Designing a nanobody against a Streptomyces DUF2283 protein

The target is a DUF2283 domain-containing protein from Streptomyces: MSPLRYELVFSDDTGTTEDVVVVERTPLTGSGGHPVYADPTGIIRAEISDRDEVRILATGAHQEVSRQVRARALPDPEPEDPSSAAA

The starting nanobody, numbered sequentially along its chain, is: EVQLLESGGGEVQPGGSLRLSCAASGFTFSEYTMSWYRQAPGKQREWVSVIFPRGLKFYAESVKGRFTISRDNAKNTLYLQMSSLRAEDTAVYYCARSRPYGTLDPSSSWGQGTLVTVKP

Predicted starting complex, target first:
């Protein structure tokens, strides 16, 4: 089952500077057949495979400098319900 | 408490330049993603640009190549250098803070805005 959330980690070319964006699964499927994830404002959208492979999708936003991006799955969120926190 | 104070707006002719500033206080500025938004009369507020704590930047298509977002974490200040200004850039410009964990959320705090008018 696809994760509900990922961290997208954007690294510079040295790998020493990283910015992280949390994205959430949408009901959409990308052209590669994998779920589409987006940040809450929709500025960053990505198709992420079941092997955590990331393709950044066009949104009308333009990244100033191309960076390497990878995805790290996050545990499913537990929104203030500690009875489901056993995992 | 979180405060954001925009400045640097004014009237400019087409092709002109302005530099907007946003003075931030009440939070650890260097840890937050920061954004510029704008609102023209009678239109919804629209996203312009975002800068992440370590310099990742994105721009709306309408401003790419003309606007530059930057930050000075030592001065708790966000900047927008605008050049090649056009009439459609006329708007009130707002800075905004995102949530601390890399989630973009422009609704968390707004300043009063600074007006940019590009005269025909």
């Amino acid at each position: 089952m696809s994760p509900l959330r990922y961290e997208l980690v954007f690294s510079d070319d040295t790998g020493t500077t990283e910015d992280v964006v949390v994205v959430e699964r949408t009901p959409l499927t990308g052209s590669g057949g994998h779920p589409v994830y987006a940040d809450p404002t929709g500025i960053i959208r990505a198709e992420i495979s079941d092997r955590d492979e990331v393709r950044i999708l066009a949104t009308g936003a333009h990244q100033e400098v191309s960076r390497q991006v990878r995805a790290r799955a996050l545990p499913d969120p537990e929104p203030e319900d500690p009875s489901s926190a056993a995992a | 408490e979180v405060q954001l104070l925009e400045s640097g707006g004014g009237e400019v002719q087409p092709g002109g330049s302005l530099r907007l500033s946003c003075a931030a206080s009440g939070f650890t500025f260097s840890e937050y993603t920061m954004s510029w938004y704008r609102q023209a009369p009678g239109k919804q507020r629209e996203w312009v640009s975002v800068i992440f704590p370590r310099g990742l930047k994105f721009y709306a298509e309408s401003v790419k190549g003309r606007f530059t977002i930057s930050r000075d974490n030592a001065k708790n200040t966000l900047y927008l250098q605008m050049s090649s200004l056009r009439a459609e850039d006329t708007a009130v410009y707002y800075c905004a803070r995102s949530r601390p964990y890399g989630t973009l959320d422009p609704s968390s705090s707004w300043g009063q805005g600074t007006l940019v008018t590009v005269k025909p």

Structures and binding outcomes alike are computed rather than measured, and reflect a model's assessment of the interface.

What does K57Y/F58L do in the binder's CDR2? K57 forms a salt bridge and a backbone hydrogen bond with target E64, while F58 rests against target F10, I44 and A61 through Q63. Predicted affinity decreases, so the starting design remains the current lead. Y57 loses both bonds, and L58 no longer reaches F10 or A61. Either the lost charge pairing or the smaller side chain could be responsible.

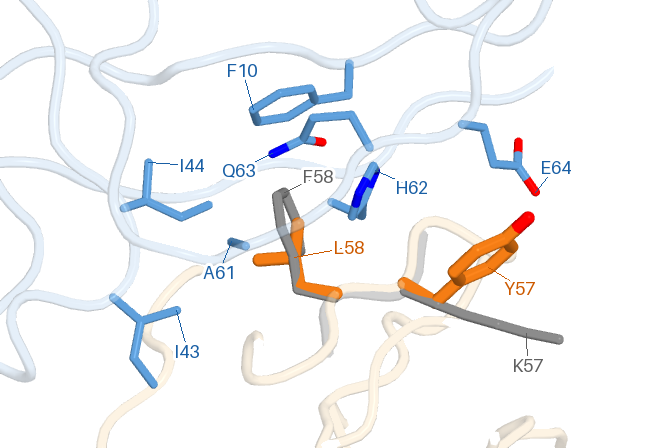
K57Y/F58L near target F10, I44 and E64, with old side chains gray, new ones orange and target residues blue. These views use one predicted model apiece and draw its polar contacts as dashes; only those that persist from model to model count as bonds in the text.

How does R54L/G55V/F58W fare? Binder R54 and G55 hydrogen-bond to target D19, and F58 sits by target F10 and I44. It scores far below the current lead. The model cannot place this binder reliably, so its contacts are unknown. Valine may strain the loop at the glycine, or tryptophan may be too bulky.

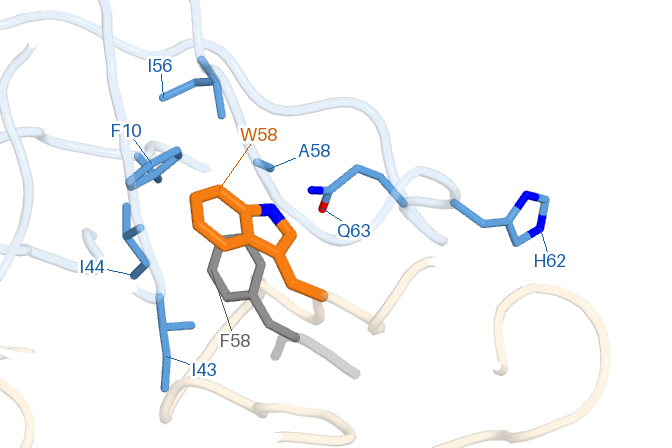
F58W with target F10, I44 and Q63.

What comes of E31D/K57T/F58Y? Binder E31 in CDR1 has no stable contact, K57 pairs with target E64, and F58 lies between target F10, I44 and Q63. Predicted affinity increases, and all three changes carry forward. T57 keeps the backbone bond without the salt bridge, while Y58 trades F10 for target I43 and hydrogen-bonds to Q63. A ring with a polar tip may suit this partly polar site, though its contribution is not isolated.

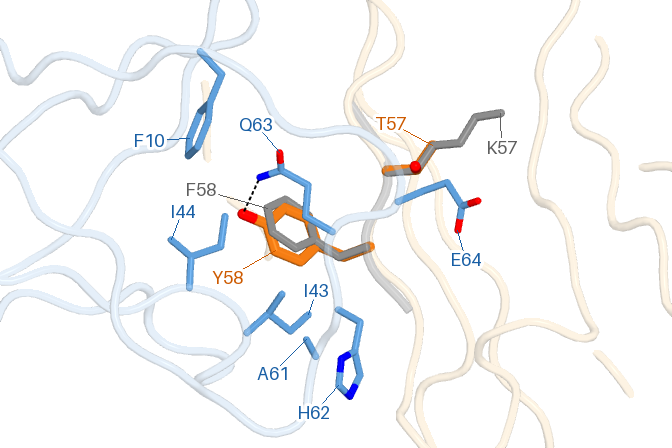
K57T/F58Y with target I43, I44, Q63 and E64.

What happens in CDR3 with P100R/Y101R/D105F? Binder P100 has no lasting contact, Y101 grazes target V22, and D105 touches target P40 near the similarly charged D39. The combination is predicted to be advantageous and becomes the current lead. Neither arginine engages steadily, but binder F105 and P106 meet P40, and T103 bonds to the backbone of target V20. Reduced repulsion or a resettled loop might explain the gain.

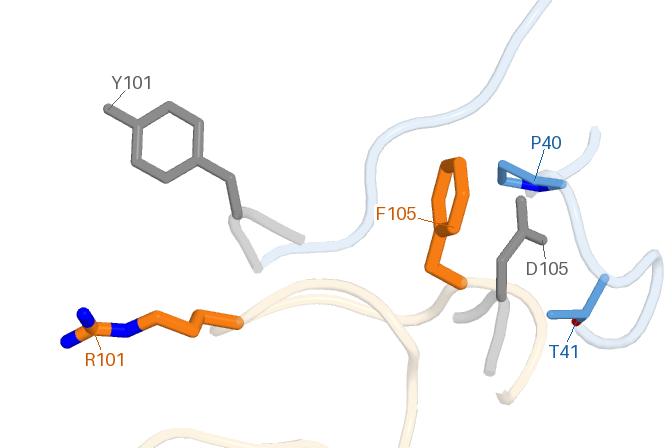
Y101R/D105F with target P40 and T41.

What is the effect of F52Y/L56I/L104I? Binder F52 touches target D19, V21 and I44; L56 touches target F10, D19, Q63 and R67; and L104 touches target D39, T41, I43 and I44. Predicted affinity decreases sharply, and no dependable binding arrangement emerges. These chemically conservative changes add a hydroxyl and move two branch points, which suggests that at least one site is sensitive to shape.

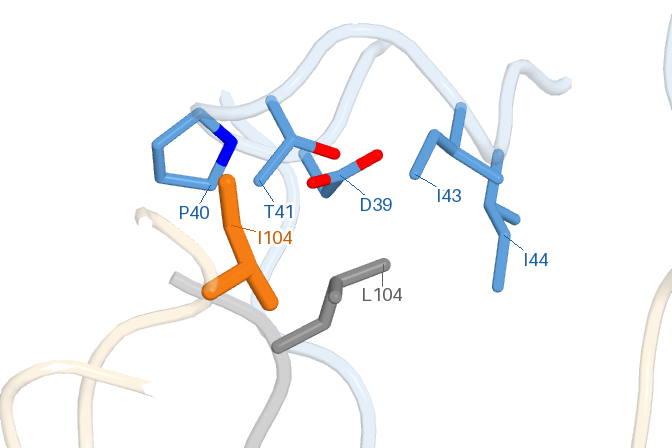
L104I overlaid on the earlier pose, with target D39, I43 and I44.

Where does P53N/T57S leave the design? Binder P53 only brushes target D19, and T57 lightly touches target H62 through E64. It scores far below the current lead. S57 gains a backbone bond to E64, while binder T103 loses its bond to target V20. These mixed shifts do not explain so large a drop; perhaps proline helps hold CDR2 in shape.

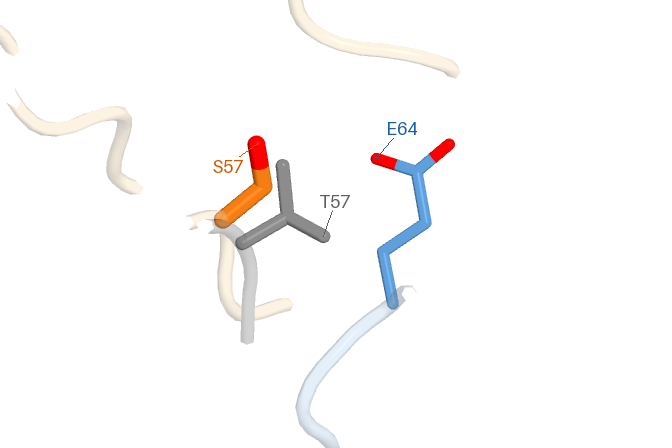
T57S beside target E64.

What follows from F52L/P53A/Y58A? Binder F52 and Y58 both meet target I44, and P53 skims target D19. The set is predicted to be severely damaging. L52 keeps only D19 and A58 makes just glancing contacts, although A53 gains a backbone bond to D19. Removing both rings probably leaves the hydrophobic surface around I44 poorly covered.

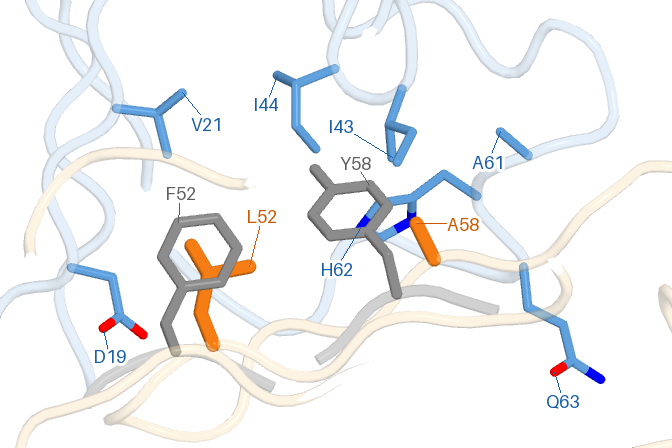
F52L/Y58A with target D19, V21, I44 and Q63.

How does R54Y/Y58F/F105D compare? Binder R54 lies against target E18 and D19, Y58 hydrogen-bonds to target Q63, and F105 covers target P40. Predicted affinity decreases. Y54 preserves its backbone bonds, F58 loses the Q63 bond, and D105 slips off P40. Binder Y59 also loses its backbone bond to target H62. Removing a positive charge beside two acidic residues may contribute.

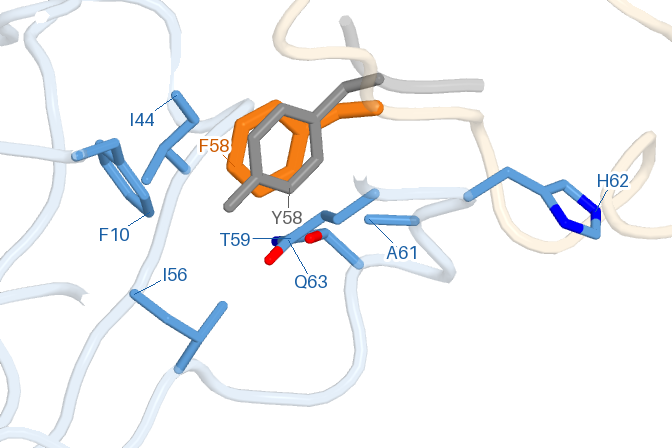
Y58F with target F10, I44, A61 and Q63.

What does Y58L/G102Q/F105D bring? Binder Y58 spans target I44 and A61 through Q63, G102 grazes target V20, and F105 meets target P40. The variant scores far below the current lead. L58 retains only I44 and Q63, Q102 adds nothing, and both D105 and binder P106 leave P40. As in the first trial, leucine seems a poor substitute for a ring at 58, though neither trial isolates it.

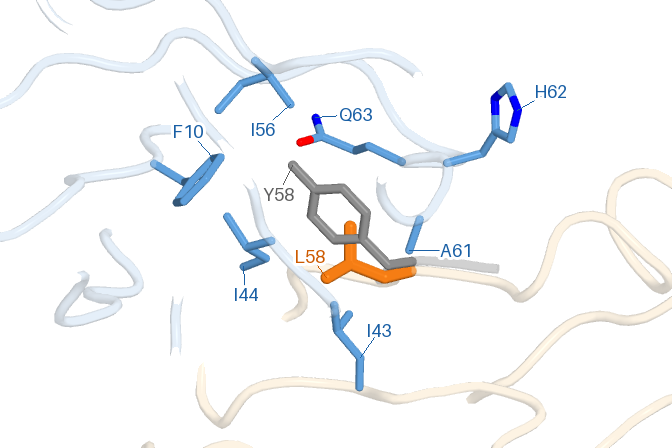
Y58L with target I44, A61, H62 and Q63.

What about L56Y/Y59N/F105N? Binder L56 nestles among target F10, D19, Q63 and R67, Y59 pairs with the backbone of target H62 and touches E64, and F105 contacts target P40. Predicted affinity decreases greatly. Y56 loses Q63, N59 has no stable contact, and N105 shifts to target T41. A looser hold on the target's H62 to E64 stretch is a plausible cause.

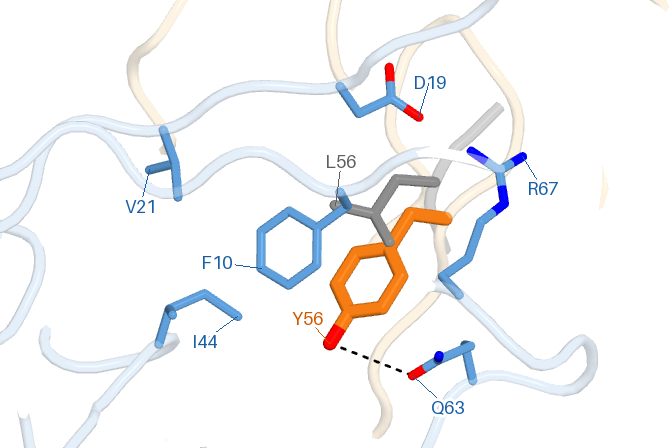
L56Y with target F10, D19, Q63 and R67.

How does the interface respond to G55S/T103F/L104H? Binder G55 bonds to target D19, T103 bonds to the backbone of target V20, and L104 covers target D39, T41, I43 and I44. The changes are predicted to be damaging. S55 keeps its backbone bond, but F103 trades its hydrogen bond for contact with T41 and I43, and H104 hardly reaches the target. The more polar histidine probably suits the isoleucine patch less well.

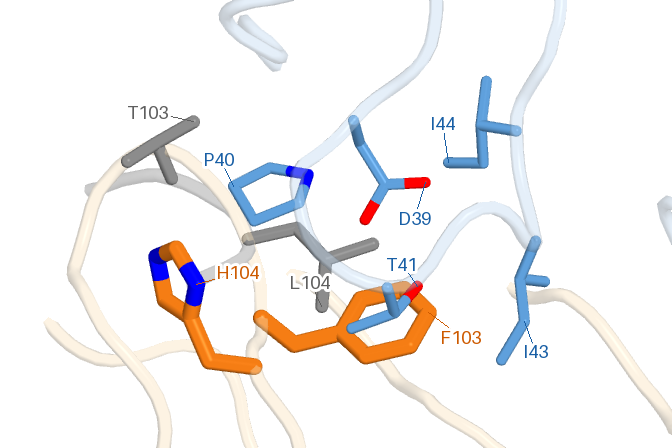
T103F/L104H with target T41, I43 and I44, the old binder overlaid on the new pose.

What results from L56Y/Y59F/G102E? Binder L56 sits between target F10 and Q63, Y59 runs along target H62 and E64, and G102 skims target V20. This design scores far below the current lead, and its placement on the target is uncertain. Both trials containing L56Y fare badly, hinting that the ring fits poorly, although the accompanying changes could also be responsible.

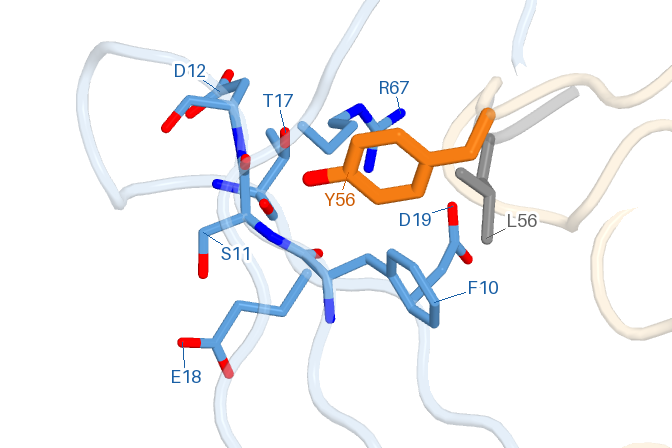
L56Y overlaid on the earlier pose, with target F10, D19 and R67.

What does T33A/Y58F/F105D do? Binder T33 in CDR1 has no steady partner, Y58 hydrogen-bonds to target Q63, and F105 rests on target P40. The set is predicted to be tolerated, scoring about level with the current lead, which stays in place. F58 still touches Q63 and gains target F10, and D105 stays on P40. Neither the hydroxyl at 58 nor the ring at 105 appears essential. The earlier loss with R54Y/Y58F/F105D therefore points toward R54Y, unless T33A compensates here.

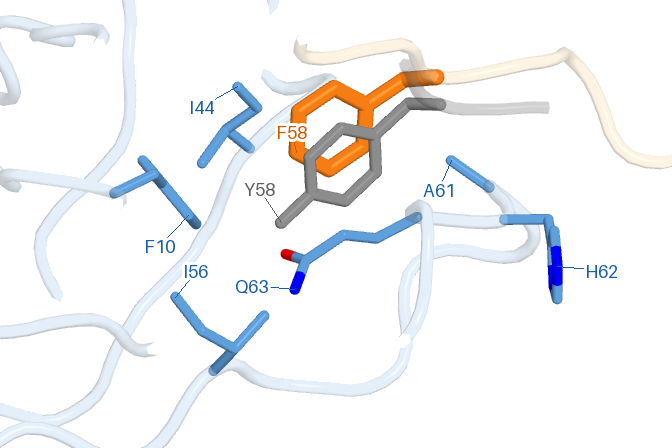
Y58F with target F10, I44, H62 and Q63.

How does F52R/L56D/L104H turn out? Together, binder F52, L56 and L104 cover target F10, V21, I43 and I44, and the first two also touch target D19. Predicted affinity decreases steeply, and the model finds no convincing fit. Charged or polar groups probably match this largely nonpolar surface poorly, and D56 may also repel D19.

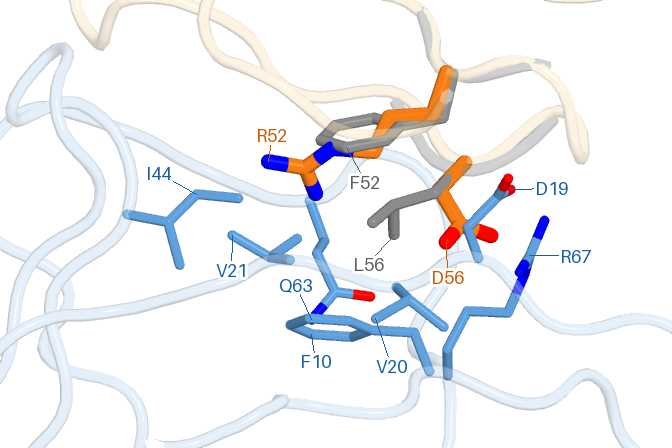
F52R/L56D overlaid on the earlier pose, with target F10, D19, V21 and I44.

What happens with S107P/S108D? Neither of these binder CDR3 serines touches the target steadily. The pair scores above the current lead and is carried forward. The new residues make no stable contact either; elsewhere, binder T57 regains its backbone bond to target E64, and Y58 loses its hydrogen bond to target Q63. The contacts offer no clear explanation, though proline may stiffen the loop in a useful shape.

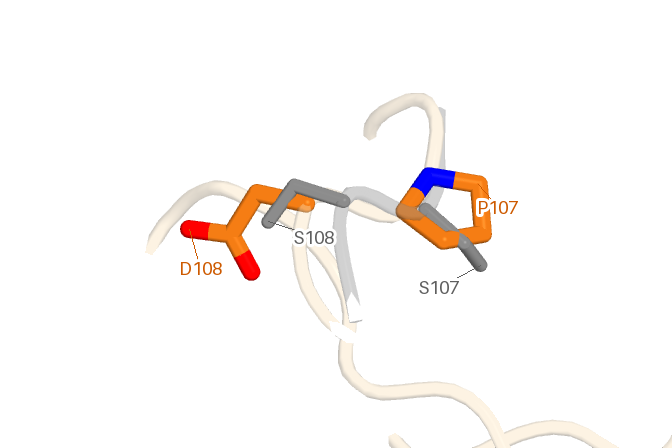
S107P/S108D, with no target residue near enough to draw.

What comes of L56F/L104I? Binder L56 contacts target F10, D19, Q63 and R67, while L104 now contacts target D39, T41 and I43. The pair is predicted to be strongly damaging. F56 loses Q63 and D19, including its backbone bond, and I104 exchanges T41 and I43 for target I44. Both replacements are hydrophobic, so leucine's shape probably matters at one or both sites.

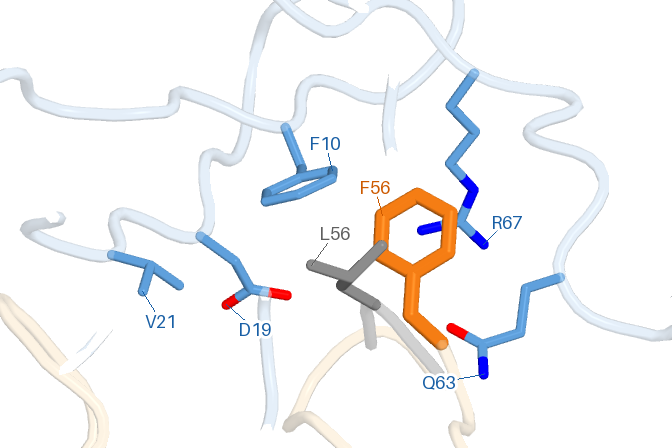
L56F with target F10, D19, Q63 and R67.

The best design overall carries E31D/K57T/F58Y/P100R/Y101R/D105F/S107P/S108D, and its predicted affinity is far above that of the start. Its sequence is: EVQLLESGGGEVQPGGSLRLSCAASGFTFSDYTMSWYRQAPGKQREWVSVIFPRGLTYYAESVKGRFTISRDNAKNTLYLQMSSLRAEDTAVYYCARSRRRGTLFPPDSWGQGTLVTVKP

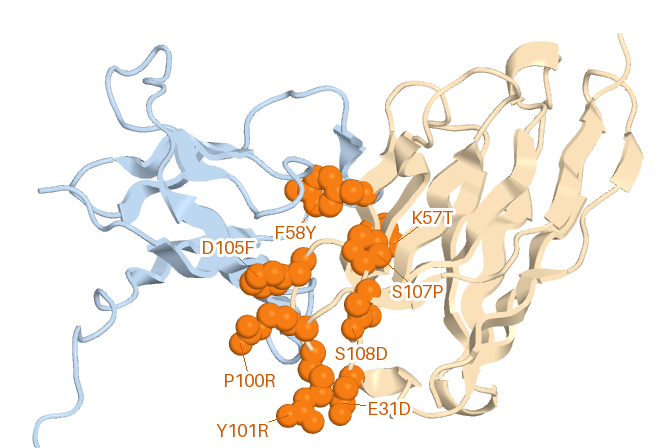
The final complex, with the target pale blue, the binder pale orange and side chains that differ from the start as orange spheres.

The predictions favor a binder whose CDR2 covers target F10, V21 and I44 while making backbone hydrogen bonds to target D19, H62, E64 and R67. On the binder, that means phenylalanine at 52, leucine at 56 and tyrosine or phenylalanine at 58, with P53, R54, G55 and Y59 retained. Threonine serves at 57 without a salt bridge, and framework W47 adds contact with target I43 and A61. In CDR3, the favored arrangement has T103 bonding to the target backbone, L104 against target I43, and P106 beside target P40, with more freedom at 105.

Because the changes come in groups, these individual preferences remain inferences. The predictions disfavor combinations that remove the ring at binder position 58, put polar or charged side chains at 52, 56 or 104, or replace either of those leucines, even with another hydrophobic residue.